The target is an ATPase from Mycoplasmatota.

Target sequence: MKQTHLKIITPSGIFLETDTDLVTLRTTEGYKGCQHGQTPFVASLVADKLFVGSDKSADQKVFDIYNGIVYVELDNTTIFTDKITEVNTKFRYSDLKSTPKS

Starting nanobody, numbered sequentially along its chain: QVQLQESGGGLVQPGGSLRLSCAASGFTFSRYPMSWVRQAPGEGREWVSGISSDGGTADYADSVKGRFTIARDNVKNTLYLLMDSLKSDDTAVYYCAKAHYFLYGSGRGPYYSWGQGTQVTVSS

Backbone model:
Amino acid sequence: MKQTHLKIITPSGIFLETDTDLVTLRTTEGYKGCQHGQTPFVASLVADKLFVGSDKSADQKVFDIYNGIVYVELDNTTIFTDKITEVNTKFRYSDLKSTPKS
Amino acid sequence: QVQLQESGGGLVQPGGSLRLSCAASGFTFSRYPMSWVRQAPGEGREWVSGISSDGGTADYADSVKGRFTIARDNVKNTLYLLMDSLKSDDTAVYYCAKAHYFLYGSGRGPYYSWGQGTQVTVSS
């Protein structure tokens, strides 16, 4: 599977840098997937979960991300955000669709 | 082929200093984060420090914070570890590693490749 090179950048510098098959994040236009080879786009982020790796990945990582911007290119995904923190690994994208509000 | 060659190890007294170097070839060095990992006799491998691909962000294990400095030169394709205030607990083989990812505050992750290591011995 071809990969996108992900960089997540904060005012303190690079928070995360990795190759991954998929980045899933919430934009002002809804949820978007960022992967190798898709048409480039730029979008504004809203505070929500950010997923690194597809749901099929055993090593999917989840973050709480705040305001920011994502730049998607053919081989690269760059995210600028004011704040991001790693979340316990028990939370998945599919949980967002099925979880009651609590 | 990815090649990583460490150098600069040796015998040093407690409180002393060393500079480790790692020459990298066979890949686009400036595209990847890099790490130093060490292994003391009879112990598992311990992550020491990591640095982002552009060199702008570095992170350190708590045991070496304030004493060690990681740096990279993307023109010379070289990774460095400057070690100050060395202690006997720092005795280990030090490995240079091409990291699978860099995550600030984590210090863990799989590695694509690593070198043969260089011995650092701190002894009174």

All complexes described here are computed models, and every outcome is a prediction drawn from them, not a measurement.

## Step 1: Leu103→Glu

The starting nanobody is the first template, the best design so far on which each substitution is made. It has no reliable placement on the target, so Leu103, in its CDR3 loop, has no assignable partners. With glutamate here, the variant ranks worse and is set aside. Its placement is also uncertain, leaving no contacts to explain the result.

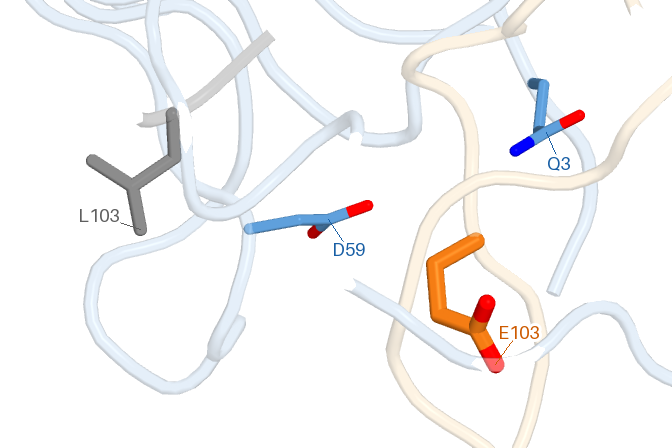
Leu103→Glu near target Gln3 and Asp59, with the old binder laid onto the new pose, the old side chain in gray, the new one in orange and target residues in blue. Each close-up shows one of several predicted models, with close polar atoms joined by dashes; the text goes by what most predictions agree on, which may be fewer bonds.

## Step 2: Phe102→Arg

The neighbouring CDR3 residue, Phe102, whose partners are likewise unknown, trades its aromatic ring for a flexible, positively charged side chain. The variant is a poorer predicted binder than the template. It finds no definite binding position, so the cause remains open.

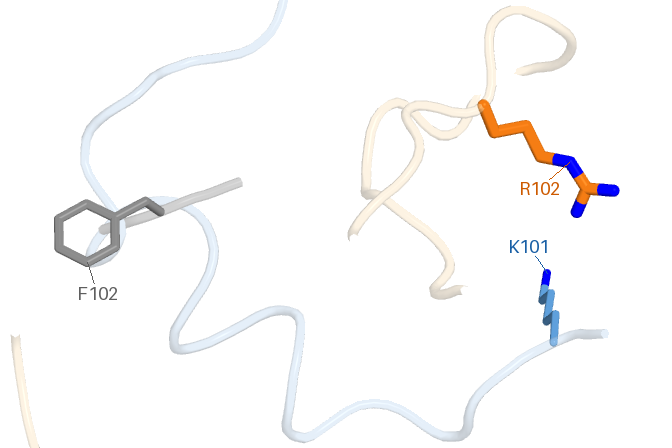
Phe102→Arg with target Lys101, the old binder superimposed on the new pose.

## Step 3: Ser52→Asp

In CDR2, a carboxylate replaces the small hydroxyl of Ser52, which has no established contacts. This nanobody is predicted to bind more weakly. The model is too uncertain to say whether charge or shape is responsible.

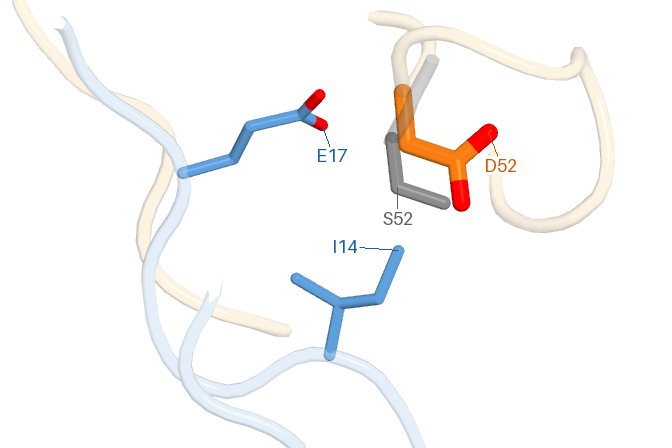
Ser52→Asp beside target Ile14 and Glu17.

## Step 4: Ser53→Asn

Binder Ser53, also without defined partners, becomes asparagine, which is still neutral and polar but somewhat larger. The variant ranks worse. No dependable interface emerges to show why an amide serves less well than a hydroxyl.

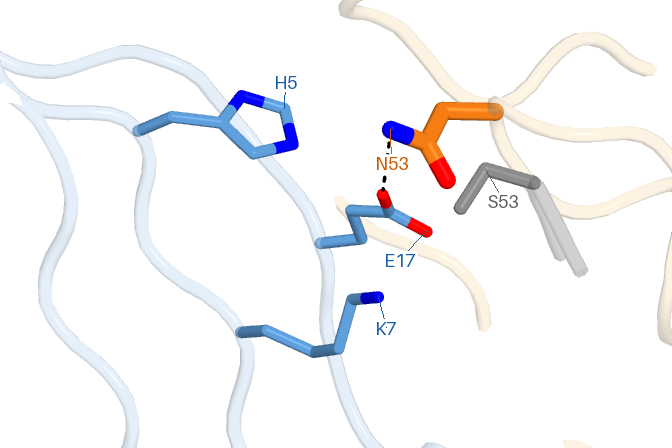
Ser53→Asn with target His5, Lys7 and Glu17.

## Step 5: Tyr104→Asp

Tyr104 of CDR3, whose contacts cannot be assigned, gives way to a short acidic residue. The result is a poorer predicted binder. Its orientation on the target is unresolved, and the loss of the ring cannot be separated from the gain of a charge.

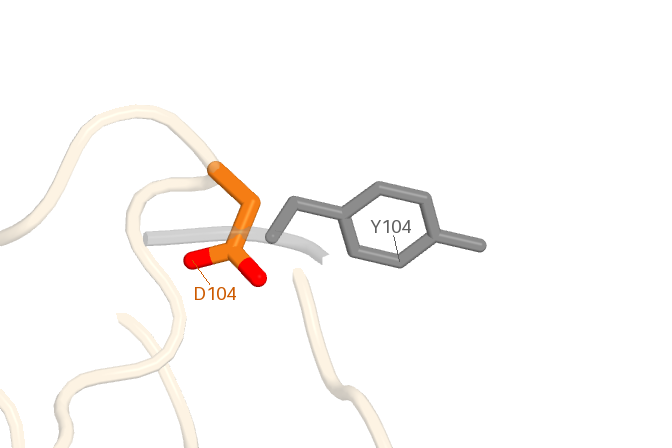
Tyr104→Asp, with the old binder laid onto the new pose and no target residue near enough to be drawn.

## Step 6: Ser52→Leu

This substitution puts a branched hydrocarbon in place of binder Ser52, which still has no known partner. The nanobody is predicted to bind more weakly and has no settled position. Since leucine and aspartate differ in polarity but are both larger than serine, size is a possible common cause.

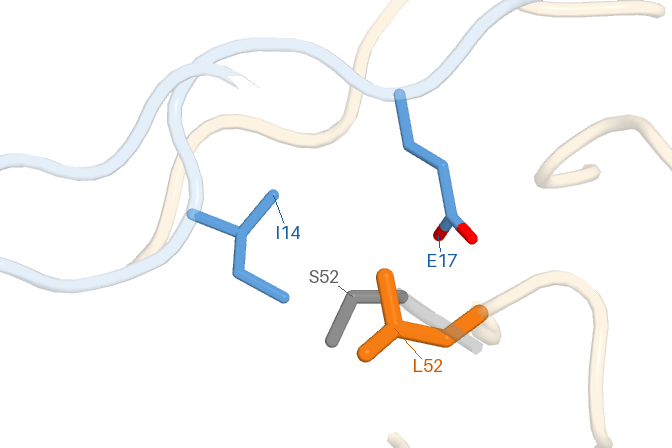
Ser52→Leu alongside target Ile14 and Glu17.

## Step 7: Ser52→Arg

The same serine now becomes a long, basic arginine. The variant ranks worse, and the starting sequence remains the template. Again there are no trustworthy contacts, but acidic, hydrophobic and basic replacements have all fared alike, which suggests limited room at this position.

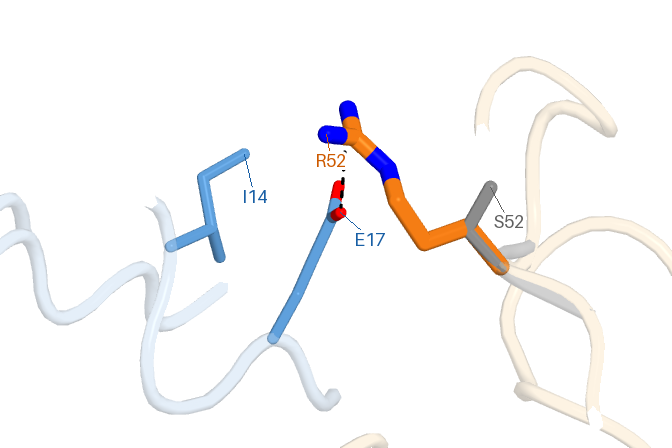
Ser52→Arg with target Ile14 and Glu17, the old binder overlaid on the new pose.

## Step 8: Tyr104→Arg

Arginine replaces binder Tyr104, a residue with no defined contacts in the template. The modelled interface improves, and this variant becomes the template.

The nanobody now takes up a well-defined position. Arg104 hydrogen-bonds to target Thr10 and to the backbone of Gly13 and Ile14, and lies against Ser12 and Phe15. Its own backbone also hydrogen-bonds to that of target Phe15, in the strand that follows this loop.

Arginine carries several hydrogen-bond donors at the end of a long arm, an arrangement well suited to the carbonyl oxygens that a loop often exposes. It probably anchors CDR3 in a way that neither tyrosine, with its lone hydroxyl, nor aspartate, a short acceptor, can match.

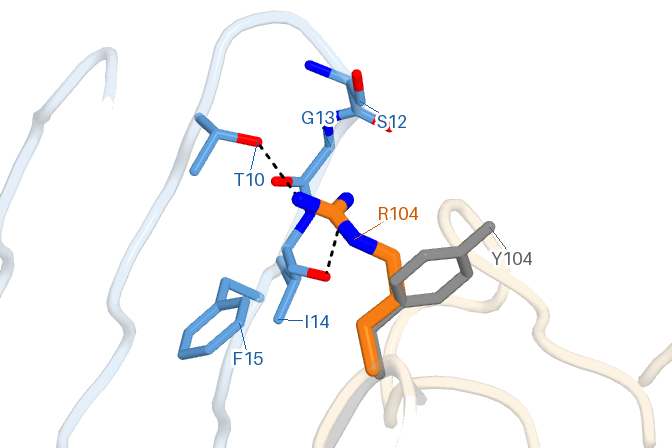
Tyr104→Arg among target Thr10, Ser12, Gly13, Ile14 and Phe15.

## Step 9: Thr57→Gln

In the new template, Thr57 of CDR2 hydrogen-bonds to the backbone of target Ile14 and also rests against that residue. When it becomes glutamine, the nanobody is predicted to bind far more weakly and can no longer be placed reliably. Threonine holds a hydroxyl and a methyl group close to the main chain. Glutamine's polar group lies farther out and probably cannot reproduce this short-range fit.

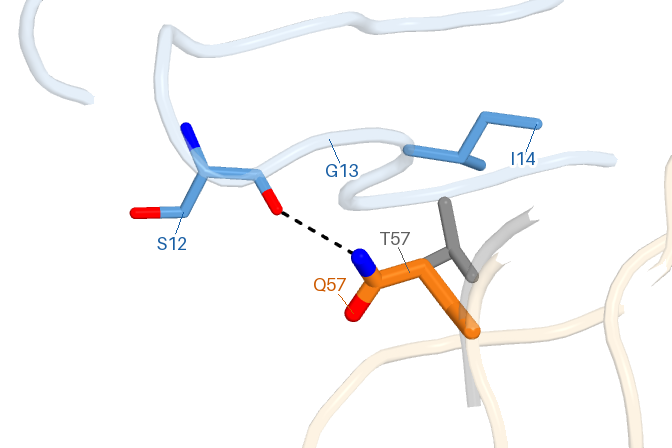
Thr57→Gln next to target Ser12, Gly13 and Ile14.

## Step 10: Phe102→His

Binder Phe102 leans on target Ile14 and makes a main-chain hydrogen bond with the backbone of Glu17. Histidine offers a smaller, more polar ring. The variant ranks far worse, and its binding position becomes uncertain. Either residue could in principle make the backbone bond, so the likely loss is hydrophobic cover for Ile14. That reading also fits the result with arginine in step 2.

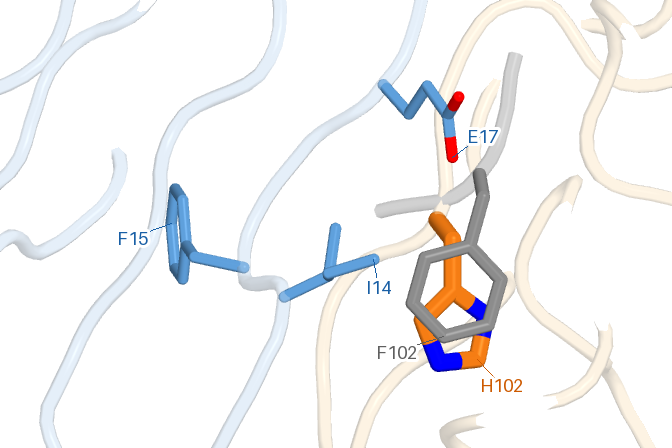
Phe102→His with target Ile14, Phe15 and Glu17.

## Step 11: Leu103→Glu

The substitution of step 1 recurs, now in the template carrying Arg104, where Leu103 nestles among target Phe15, Leu16 and Phe63. The modelled interface deteriorates sharply, and no well-defined complex remains. These target residues form a nonpolar patch, where a carboxylate would presumably have to shed water without gaining a polar partner in return.

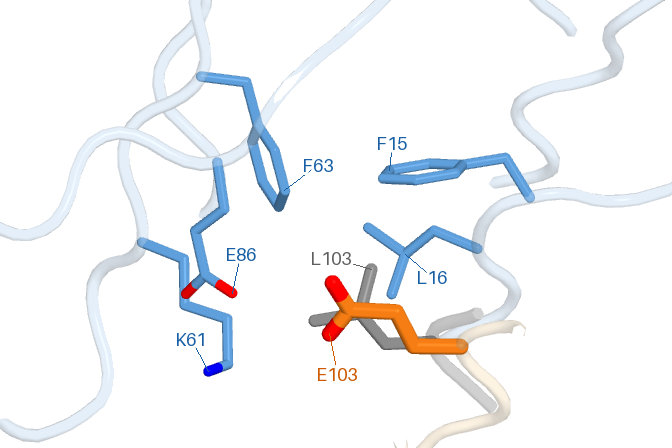
Leu103→Glu amid target Phe15, Leu16, Lys61, Phe63 and Glu86.

## Step 12: Tyr101→Phe

Tyr101 of CDR3 lies against target Leu16, Thr18 and Lys61, and hydrogen-bonds to the lysine. Phenylalanine removes only its hydroxyl. The variant ranks about the same, and the template keeps tyrosine. The new ring touches the same residues without the hydrogen bond, which suggests that packing matters more here. A bond to a flexible lysine often adds little because water can satisfy both partners.

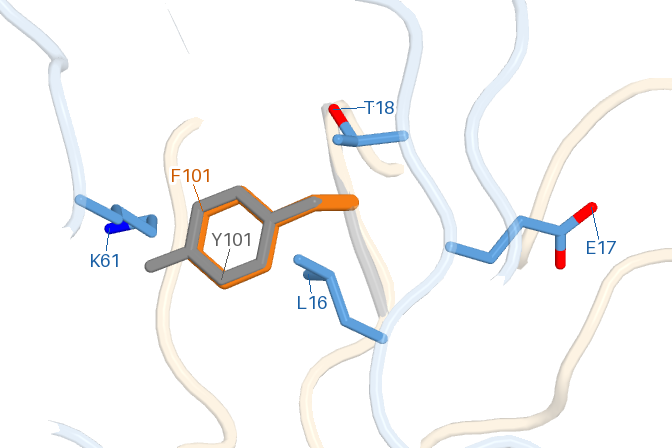
Tyr101→Phe near target Leu16, Glu17, Thr18 and Lys61.

## Step 13: Ser53→Phe

Binder Ser53 hydrogen-bonds to target Glu17 through both its side chain and its backbone. Substituting phenylalanine gives a far poorer predicted binder, with no clear seat on the target. The ring cannot replace the hydroxyl as a partner for the carboxylate, and its bulk may disrupt the backbone bond as well.

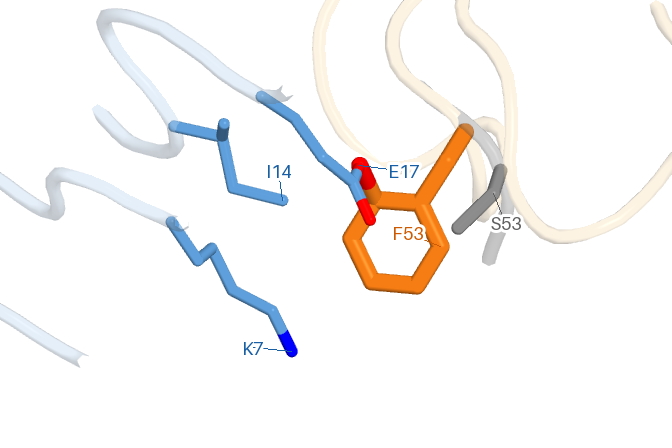
Ser53→Phe with target Lys7, Ile14 and Glu17.

## Step 14: Ser52→Thr

Binder Ser52 only grazes target Ile14 and Glu17. Threonine keeps its hydroxyl and adds a methyl group. The variant is predicted to bind more tightly, and Thr52 joins Arg104 in the template.

Thr52 now sits against target Ile14, so the methyl group probably fills a small gap. Aspartate, leucine and arginine all reach farther and lack the hydroxyl, which may explain their different outcomes, although they were tried only before Arg104 was present.

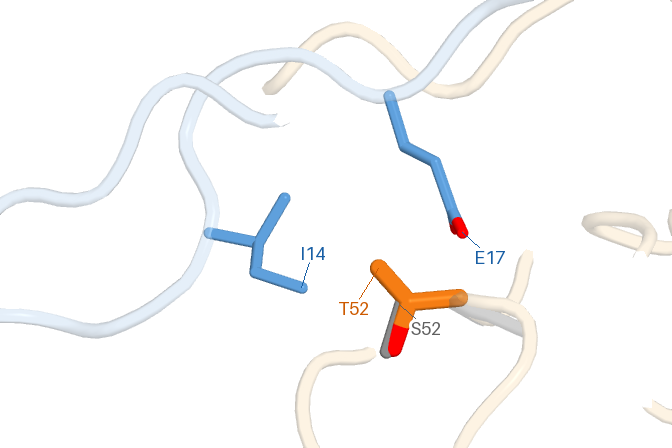
Ser52→Thr beside target Ile14 and Glu17.

## Step 15: Ser53→Tyr

Binder Ser53, still holding target Glu17 by side chain and backbone, becomes tyrosine. The variant ranks far worse, and its placement is no longer dependable. Tyrosine has a hydroxyl, but at the far end of a rigid ring. Together with the asparagine and phenylalanine results, this suggests that the position needs a small side chain with a donor close to the backbone.

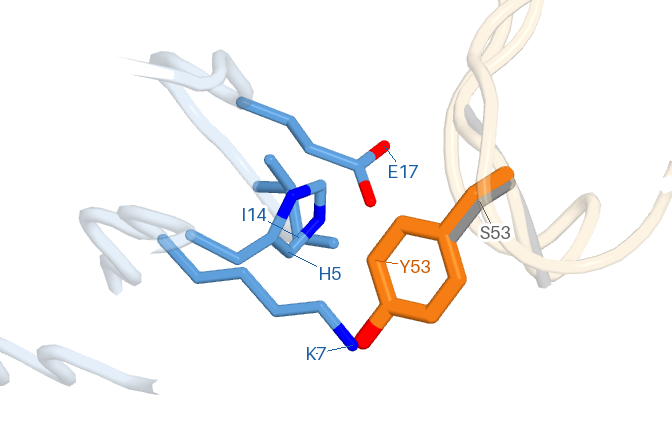
Ser53→Tyr with target His5, Lys7, Ile14 and Glu17, the variant laid onto the earlier design's pose.

## Step 16: Pro110→Glu

Pro110 of CDR3 makes no lasting contact with the target. With glutamate in its place, the nanobody is predicted to bind far more tightly, and the substitution is carried into the template.

Glu110's own surroundings do not explain the gain: it lies near target Asp59, a like charge that would ordinarily repel it. Elsewhere, binder Arg108 gains a salt bridge to target Glu86, and Thr57 recovers the packing against target Ile14 that it had in an earlier template, while binder Tyr101 loses touch with target Leu16. Proline restricts backbone geometry, so its removal may let CDR3 settle into a more favorable shape. With no other replacement tried, it is unclear whether glutamate itself matters.

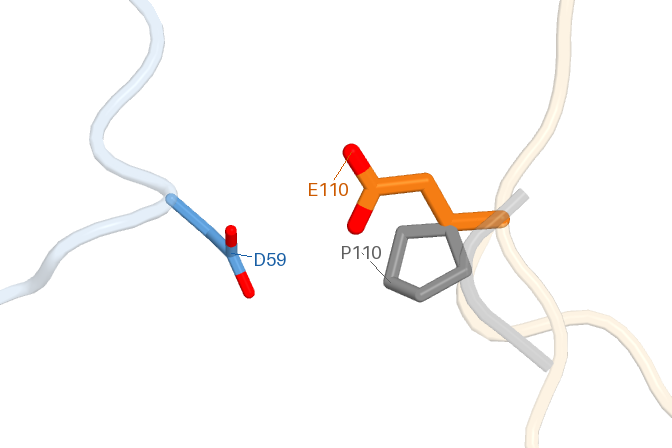
Pro110→Glu with target Asp59.

## Step 17: Leu103→Val

Binder Leu103 contacts target Phe15, Leu16 and Phe63. Valine is also hydrophobic, but one carbon shorter and branched nearer the backbone. The modelled interface deteriorates greatly.

Val103 still meets Phe15 and Leu16 but no longer reaches Phe63, and binder Thr57 loses its packing against target Ile14. Taken with the glutamate results, this implies that the patch needs a side chain that is both nonpolar and long enough to span it.

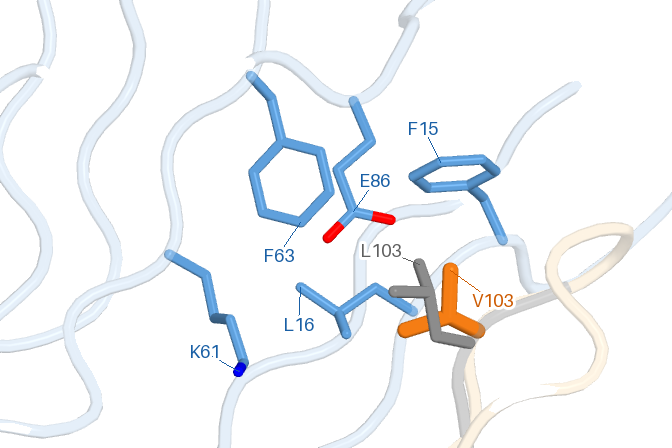
Leu103→Val among target Phe15, Leu16, Lys61, Phe63 and Glu86.

## Step 18: Pro33→Ala

Pro33 in CDR1, which just brushes target Glu17, becomes alanine. Predicted binding is essentially unchanged, and the template keeps proline. Ala33 makes the same glancing contact, so this position appears to be peripheral and indifferent to the choice between these small residues.

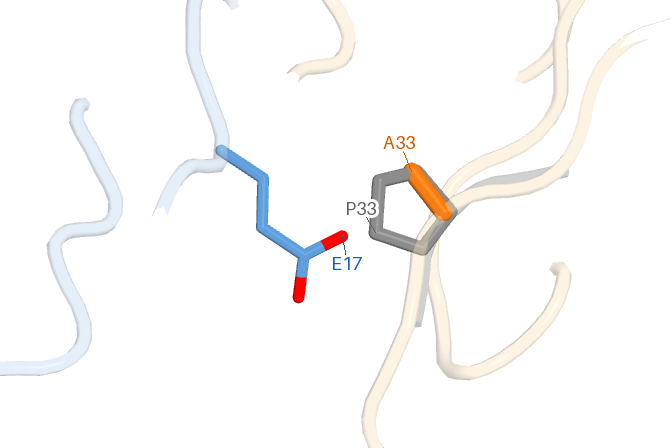
Pro33→Ala near target Glu17.

## Step 19: Tyr101→Glu

Binder Tyr101 now rests against target Thr18 and Lys61, and the substitution puts a negative charge beside that lysine. The variant is a far poorer predicted binder and is not kept.

Glu101 forms a salt bridge with Lys61 and still touches Thr18, but the packing against the lysine is gone. Binder His100 also loses its backbone hydrogen bond to target Thr18, Arg108 loses its salt bridge to target Glu86, and Glu110 is no longer near target Asp59. Since phenylalanine is tolerated here, the ring probably helps to position the wider loop, a role that the new ion pair does not fill.

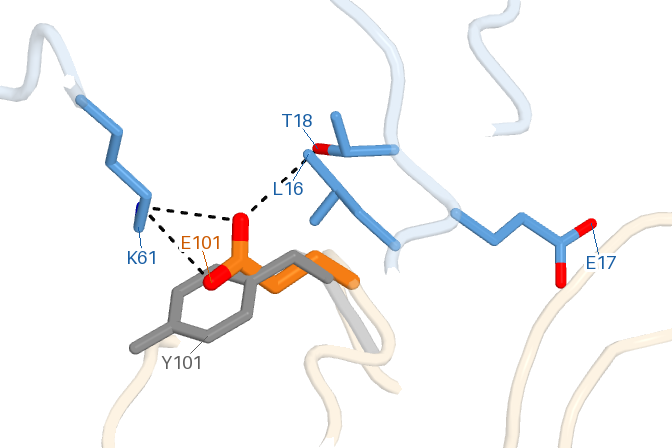
Tyr101→Glu with target Leu16, Glu17, Thr18 and Lys61.

## The resulting design

The best design in the series carries Ser52→Thr, Tyr104→Arg and Pro110→Glu. It ranks far better than the starting nanobody, and its modelled interface is well defined.

Final sequence: QVQLQESGGGLVQPGGSLRLSCAASGFTFSRYPMSWVRQAPGEGREWVSGITSDGGTADYADSVKGRFTIARDNVKNTLYLLMDSLKSDDTAVYYCAKAHYFLRGSGRGEYYSWGQGTQVTVSS

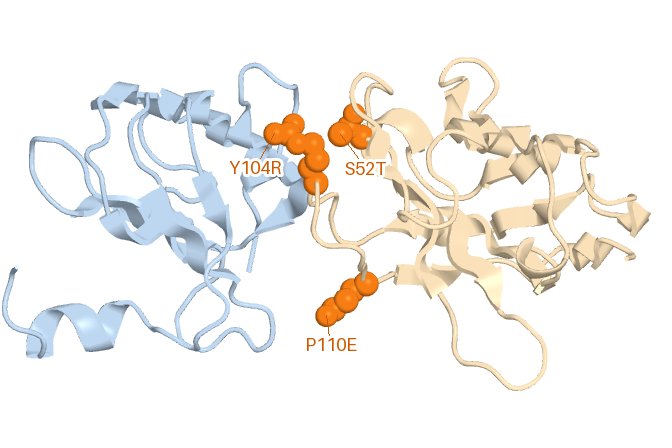
The whole final complex, with the target in pale blue, the binder in pale orange and the side chains from Ser52→Thr, Tyr104→Arg and Pro110→Glu as orange spheres.

## What this target wants from a binder

The predictions favor a CDR3 that runs along the target strand from Phe15 to Thr18, with backbone hydrogen bonds from binder residues 100, 102 and 104. The preferred side chains are an aromatic ring at 101 against target Thr18 and Lys61, phenylalanine at 102 over Ile14, and leucine at 103 spanning Phe15, Leu16 and Phe63. Arginine at 104 supplies donors to the target loop from Thr10 to Ile14. Farther along CDR3, glutamate is favored over proline at 110, possibly because the change lets binder Arg108 reach target Glu86.

In CDR2, the models prefer small hydroxyl-bearing residues: threonines at 52 and 57 against target Ile14, and serine at 53 bonded to target Glu17. They tolerate alanine at binder position 33 and the loss of the Tyr101 hydroxyl.

The predictions disfavor longer or bulkier side chains at those CDR2 positions, polar or charged replacements at 102 and 103, a shorter hydrophobe at 103 and aspartate at 104. They also weigh against giving up the ring at 101, even in exchange for a salt bridge.